# Design review: a minibinder against an anti-anti-sigma factor

The surface covered on this gammaproteobacterial anti-anti-sigma factor is mostly helical, mixing hydrophobic and polar side chains beside a short loop that carries an aspartate. A 68-residue minibinder lays its first helix across it, with further contacts from its second. All structures here are modeled, so every effect on binding is a prediction rather than a measurement.

Target sequence: MPSGHILFAVHNGTYVLKFTGEIRAPMCATLDNFLDKMFNDNQIAAILIDLTETEYIDSTALGLIAKTSVFLQMHNHRKPIILSTNPDISRILESMGFDQVFIILDCECHEECLNELPEIEPSEHEMMEKVIAAHRVLMGLSEQNQATFKSLVEALELEQQAQGEDKI

Starting binder: SRKNGRMTTLDFRLEKFDAFLYAFAYVKQRTEKAGASPEEVQEILDELHADYEAEHAIELPIFKAENP

Each round mutates the parent, meaning the best design so far, and is compared with it. Mutations carry forward only when the variant becomes the new parent.

## The first helix and its flanks

Round 1 pairs L21K with Q42M and comes out far behind in the prediction. In the parent, binder Leu21 rests against target Phe149, and binder Gln42 hydrogen-bonds to target Gln144. The variant has no reliable pose. Burying a lysine beside an aromatic ring is a plausible cost, though the two mutations are not separated.

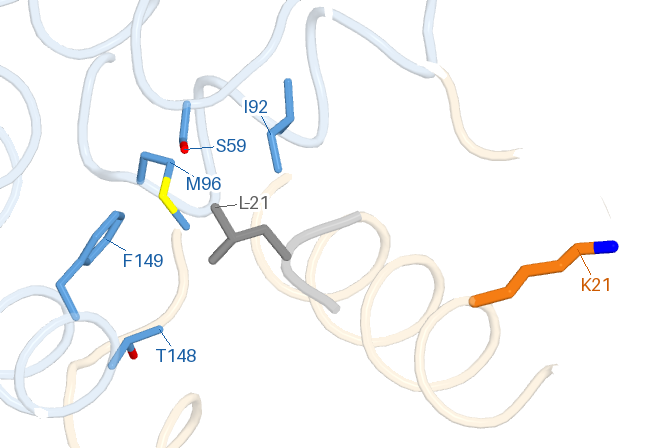
L21K overlaid on the parent's pose, with the old side chain gray, the new one orange, and target residues, including Ile92, Met96 and Phe149, blue. These views use one predicted model apiece and draw its polar contacts as dashes; the text follows the consensus of the predictions, so the two can differ.

In round 2, L14T alone puts the design far behind in the prediction. Binder Leu14 packs against target Val131, whereas the threonine variant cannot be placed with confidence. A shorter, branched side chain with a hydroxyl probably suits this nonpolar contact poorly.

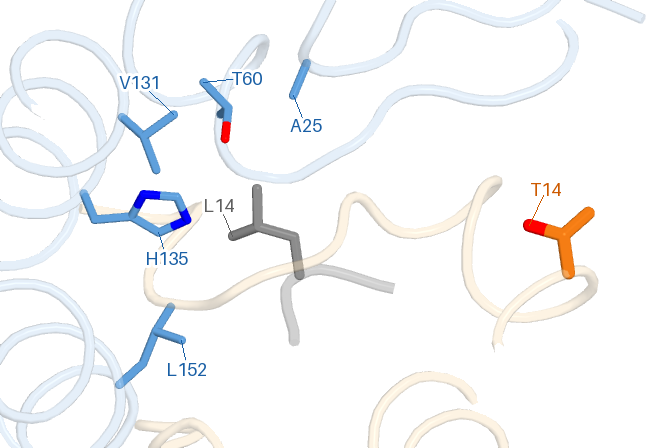
L14T on the parent's pose, near target Thr60, Val131 and His135.

Round 3 combines R2K and D18Q, and the prediction leaves it far behind. Binder Arg2 has no lasting target contact, but binder Asp18 lies against target Asp58 and hydrogen-bonds to the backbone and side chain of target Ser59. No dependable pose remains. Glutamine may be too long for that geometry, although R2K could contribute.

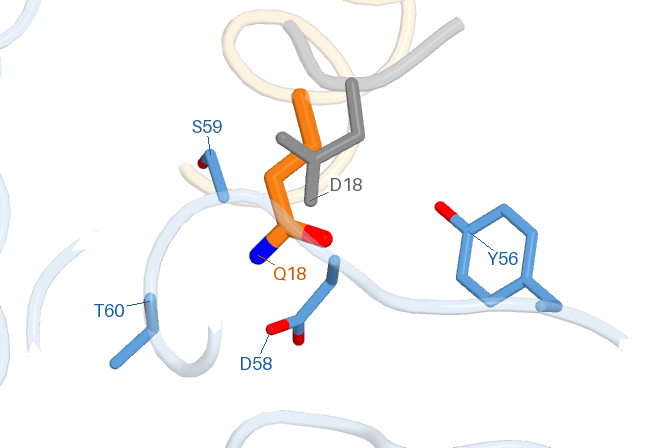
D18Q on the parent's pose, beside target Tyr56, Asp58 and Ser59.

With F20M and L21E, round 4 falls far behind in the prediction. The parent's Phe20 and Leu21 cover target Thr148 and Phe149, respectively, and the variant finds no convincing placement. Both charges at position 21 have now accompanied a large loss, suggesting a need for a hydrophobic residue, though neither is tested alone.

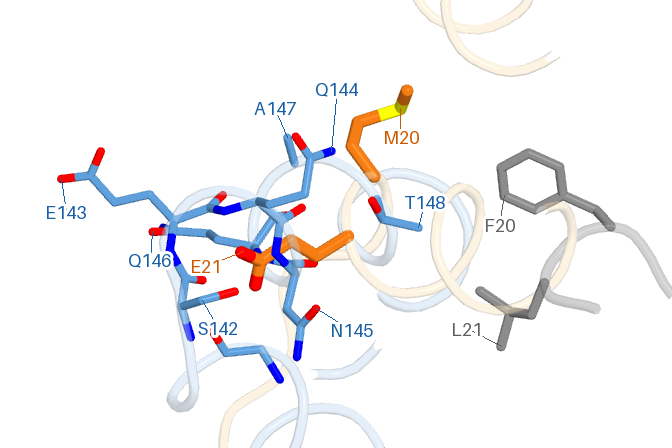
L21E and F20M on the parent's pose, with target Gln144, Ala147 and Thr148.

Round 5, K3R with L10V, comes out far behind in the prediction. Binder Leu10 sits against target Met128 and Val131; valine keeps neither contact, and the binder adopts a different pose. Position 3 has no steady partner before or after, so valine's shorter reach is the likelier cause.

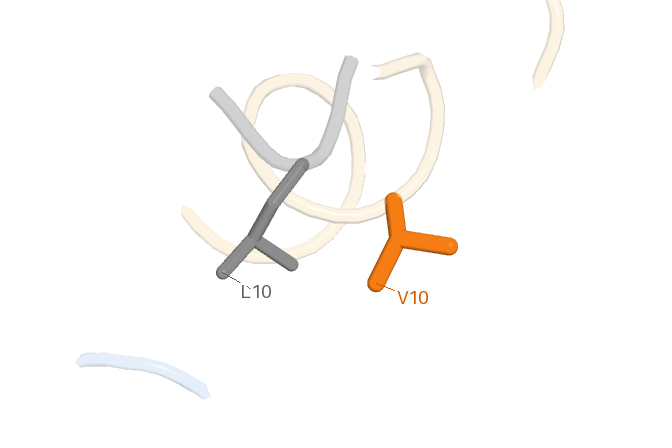
L10V with the parent laid onto the new pose, where no target residue is near enough to draw.

Round 6 makes the single mutation F17H, which lands far behind in the prediction. Binder Phe17 lies against target Phe149 and Leu152, and with histidine the binding pose is uncertain. The polar ring may pay a penalty for shedding water among these hydrophobic neighbors.

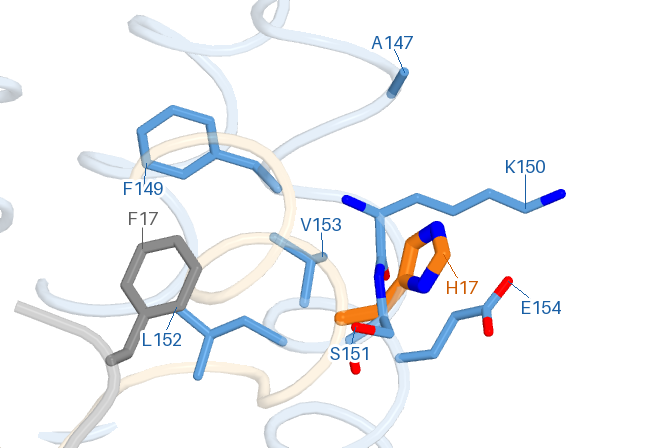
F17H on the parent's pose, near target Phe149, Ser151 and Leu152.

## Around target Arg91 and Phe149

A25D, in round 7, ends up far behind in the prediction. Binder Ala25 fits against target Arg91 and Ile92. Aspartate keeps the Ile92 contact and forms a salt bridge with Arg91, but the pose shifts: binder Phe20, Phe24 and Tyr26 lose their packing against target Thr148, Gln144 and Arg91, respectively. Making room for the larger side chain apparently costs more than the charge pair returns.

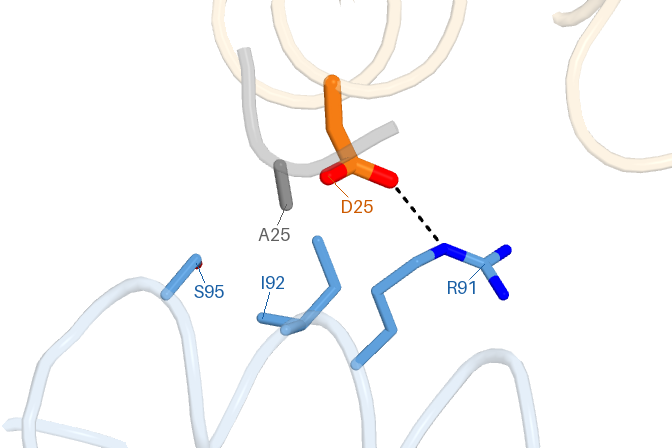
A25D beside target Arg91, Ile92 and Ser95.

Round 8 joins F17Y to A25L and comes out far behind in the prediction. It adds a hydroxyl to the ring facing target Phe149 and Leu152, and bulk where alanine meets target Arg91 and Ile92. Either could disturb the fit, and there is no trustworthy pose to distinguish them.

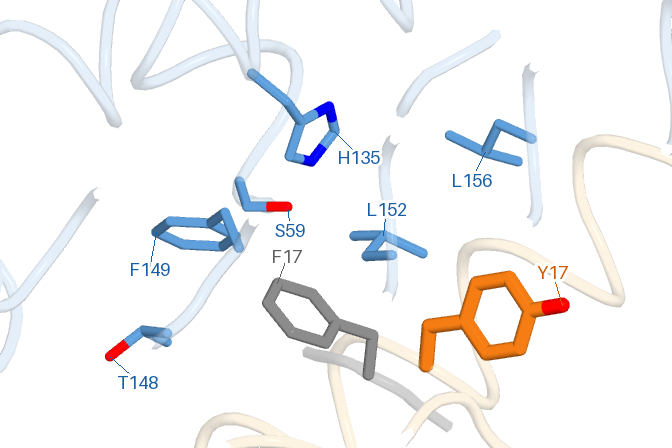
F17Y among target His135, Phe149, Leu152 and Leu156.

## The Asp58 loop and neighboring helices

Round 9 brings K3Y and D18N, and comes out ahead in the prediction. Binder Asn18 keeps both hydrogen bonds to target Ser59 and still rests against target Asp58, without placing a negative charge beside it. Binder Tyr3 only grazes target Glu121, and binder Phe24 loses its packing against target Gln144. Relief of charge repulsion is the likeliest explanation, though D18N is not isolated. Both mutations enter the new parent.

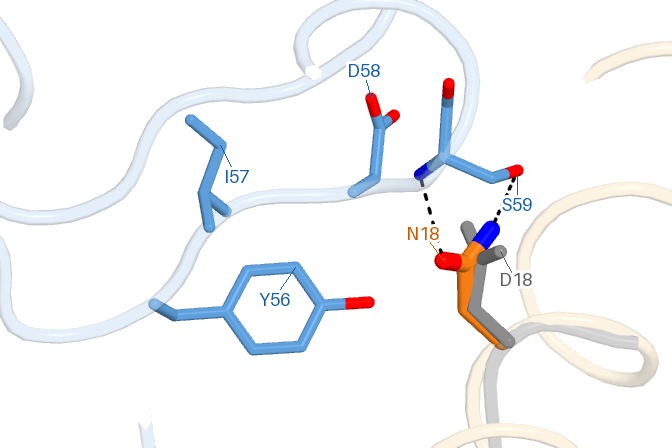
D18N beside target Tyr56, Ile57, Asp58 and Ser59.

For F17L with A25L in round 10, the prediction puts the variant far behind. Binder Leu17 retains target Phe149 but loses Leu152, while binder Leu25 meets target Ile92 and Ser95 and leaves Arg91. The pose shifts, loosening binder Tyr26 from target Arg91 and binder His49 from target Thr148. The resemblance to A25D suggests crowding at position 25, without excluding a role for F17L.

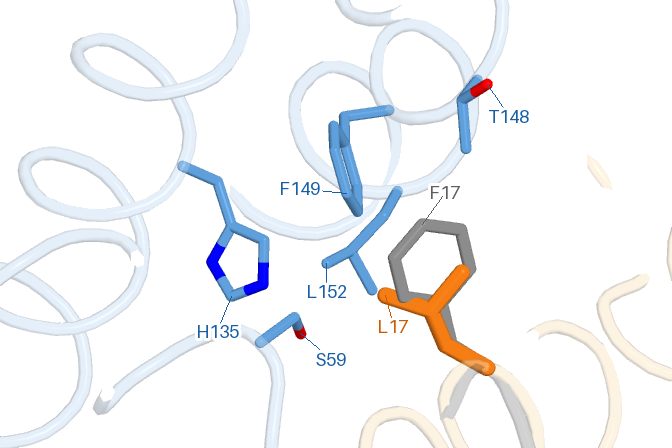
F17L near target Thr148, Phe149 and Leu152.

Round 11 tries L14V, which falls behind in the prediction. Leucine's packing against target Val131 gives way to glancing contacts with target Asp58, Thr60 and Val131. Binder Glu15 gains a salt bridge to target Arg24, and binder Glu53 settles against target Ser151, but these do not compensate. Like threonine, valine seems too short here.

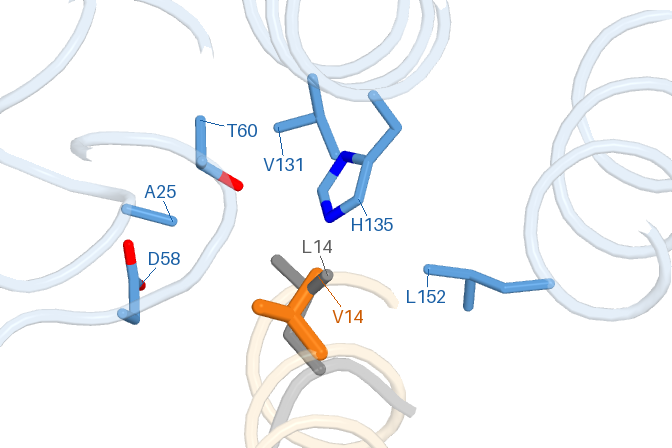
L14V among target Asp58, Thr60 and Val131.

Y3F and A25V together leave round 12 far behind in the prediction. Binder position 3 gives up its faint contact with target Glu121. Binder Val25 keeps target Arg91 and Ile92 and adds Ser95, yet binder Tyr26 again loses its packing against Arg91. Even modest bulk at position 25 may be too much, although Y3F could share the blame.

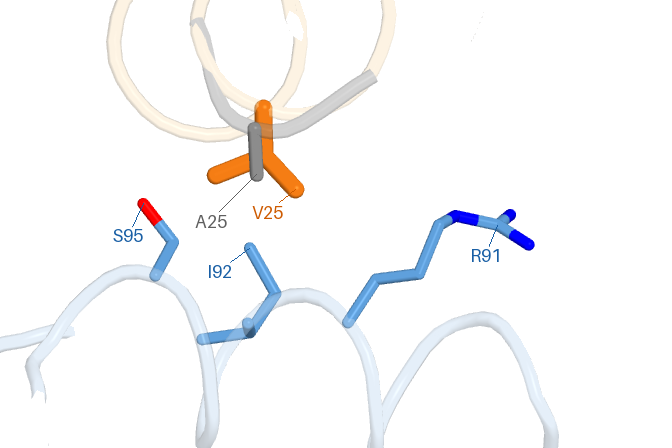
A25V with target Arg91, Ile92 and Ser95.

## Polar contacts at target Ser151, Ser59 and Glu124

In round 13, E53A comes out behind in the prediction. Binder Glu53, on the second helix, hydrogen-bonds to target Ser151, which alanine's side chain cannot do. Binder His49 also loses its contact with target Thr148, so the hydrogen bond may help hold this helix against the target.

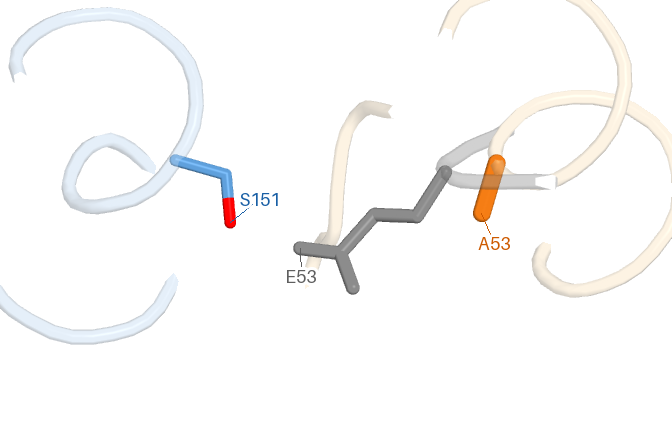
E53A opposite target Ser151.

Round 14 combines N18S with Y52M and draws about level in the prediction, so the parent stays. Binder Ser18 still touches target Asp58 and bonds to the backbone of target Ser59, but loses the bond to its side chain. Position 52 has no stable contact in either form. Binder Phe17 and Phe24 gain packing against target Thr148 and Gln144, respectively. A small, neutral hydrogen-bonding residue appears sufficient at position 18.

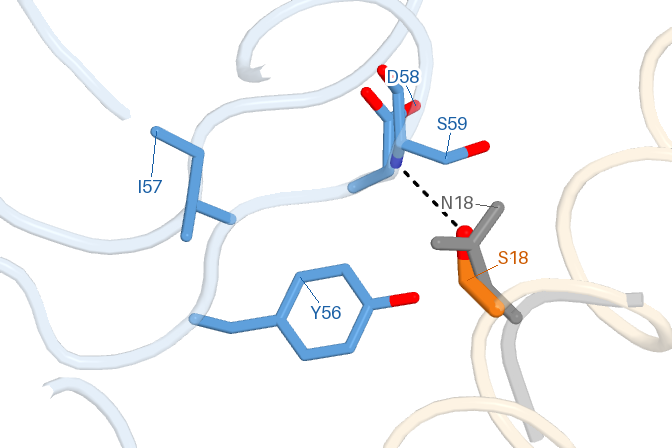
N18S beside target Tyr56, Asp58 and Ser59.

With R6L and T9Q, round 15 drops far behind in the prediction. Binder Arg6, in a loop, forms a salt bridge with target Glu124, while binder Thr9 just brushes target Glu159. The variant cannot be reliably positioned. Losing the salt bridge is the more obvious suspect, but the pairing leaves that unproven.

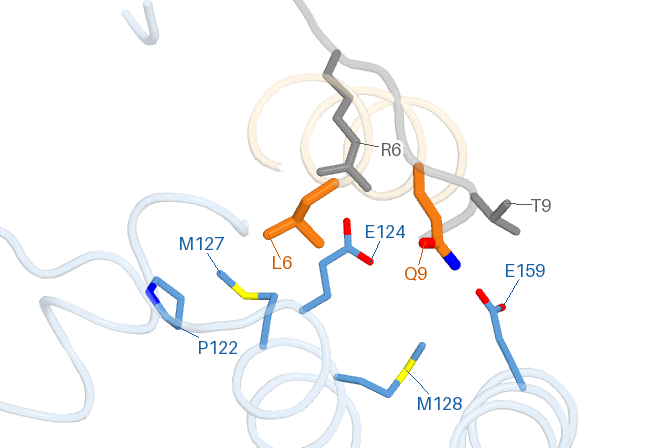
R6L and T9Q on the parent's pose, with target Glu124, Met128 and Glu159.

## The surface from target Arg91 to Leu152

Round 16 introduces F24R and comes out ahead in the prediction. Binder Phe24 only skims target Gln144 and Thr148; arginine does likewise and lightly reaches target Ser95. Elsewhere, binder Arg13 gains packing against target Glu159, and binder Phe17 against target Thr148. Arginine may suit this polar edge better than a poorly buried ring, though its own contacts explain little. F24R joins the parent.

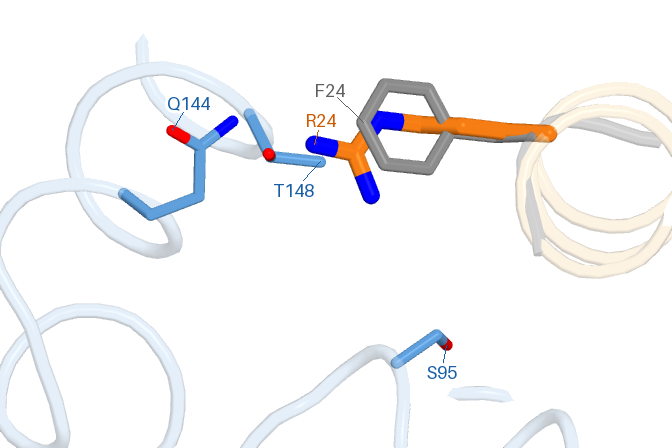
F24R near target Ser95, Gln144 and Thr148.

Y26K and A36L move round 17 ahead in the prediction. Binder Tyr26 by now has only slight contact with target Arg91, and lysine packs against that residue despite their shared positive charge. Binder position 36, in a loop, has no persistent contact as alanine or leucine. The contacts do not clearly explain the gain, and both mutations carry forward.

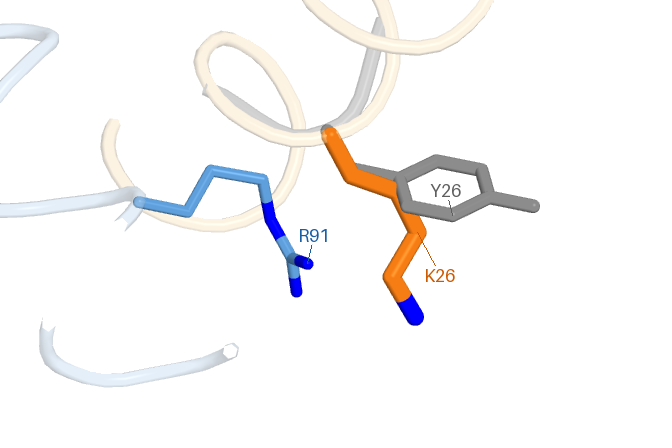
Y26K beside target Arg91.

Round 18 tests F17G, which comes out about even in the prediction and is not kept. Glycine gives up the ring's contacts with target Thr148, Phe149 and Leu152, while binder Arg13 picks up Leu152. Binder Leu21 loses target Met96, and binder Lys26 parts from target Arg91, removing both packing and a close like charge. These changes may offset one another, but they hardly explain why so large a side chain is dispensable. The result suggests that histidine's problem is its polarity rather than the loss of phenylalanine.

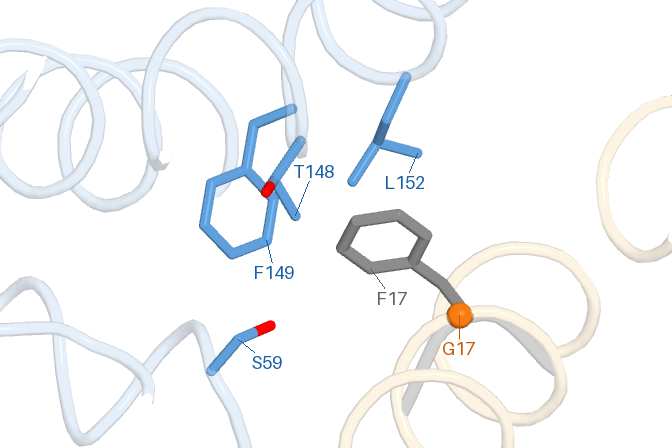
F17G with target Ser59, Thr148, Phe149 and Leu152.

## The whole interface

The best design is the round 17 variant, carrying K3Y, D18N, F24R, Y26K and A36L. It comes out far ahead of the starting binder in the prediction, and its interface is modeled with confidence.

Final binder: SRYNGRMTTLDFRLEKFNAFLYARAKVKQRTEKAGLSPEEVQEILDELHADYEAEHAIELPIFKAENP

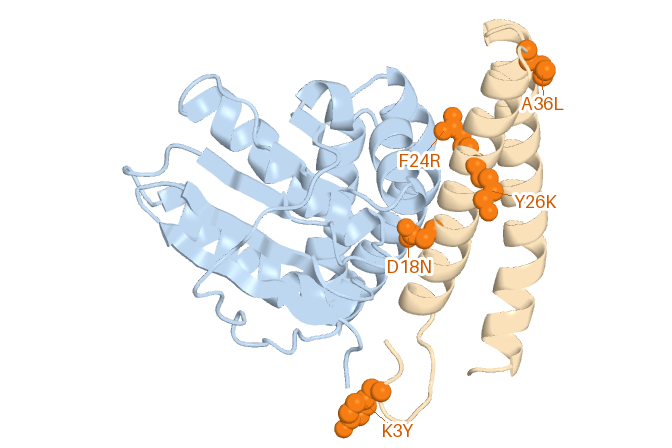
The final complex, with the target pale blue, the binder pale orange, and side chains that differ from the start as orange spheres.

The predictions favor a first helix with leucines at positions 10, 14 and 21: Leu10 against target Met128, Val131 and Leu156, Leu14 against target Val131, and Leu21 against target Met96 and Phe149. Position 25 does best as alanine, close to target Arg91 and Ile92. Binder Phe17 covers hydrophobic surface, although glycine does about as well. Binder Tyr22, never varied, meets target Tyr56 and Ile92 and hydrogen-bonds to the backbone of target Ile57.

Among polar residues, they favor a short, neutral partner for target Ser59 at position 18, either asparagine or serine, along with arginine at 24 and glutamate at 53 for target Ser151. Binder Arg6 is probably worth keeping. The salt bridge from binder Arg13 to target Glu159 and the hydrogen bond from binder Gln29 to target Arg91 remain untested.

The predictions disfavor shorter branched residues at 10 and 14, polar rings at 17, glutamine at 18, charge at 21 and anything tried that is larger than alanine at 25, though several of these lessons rest on paired mutations. An added contact, even a salt bridge, is no assurance of better predicted binding when existing packing is lost with it.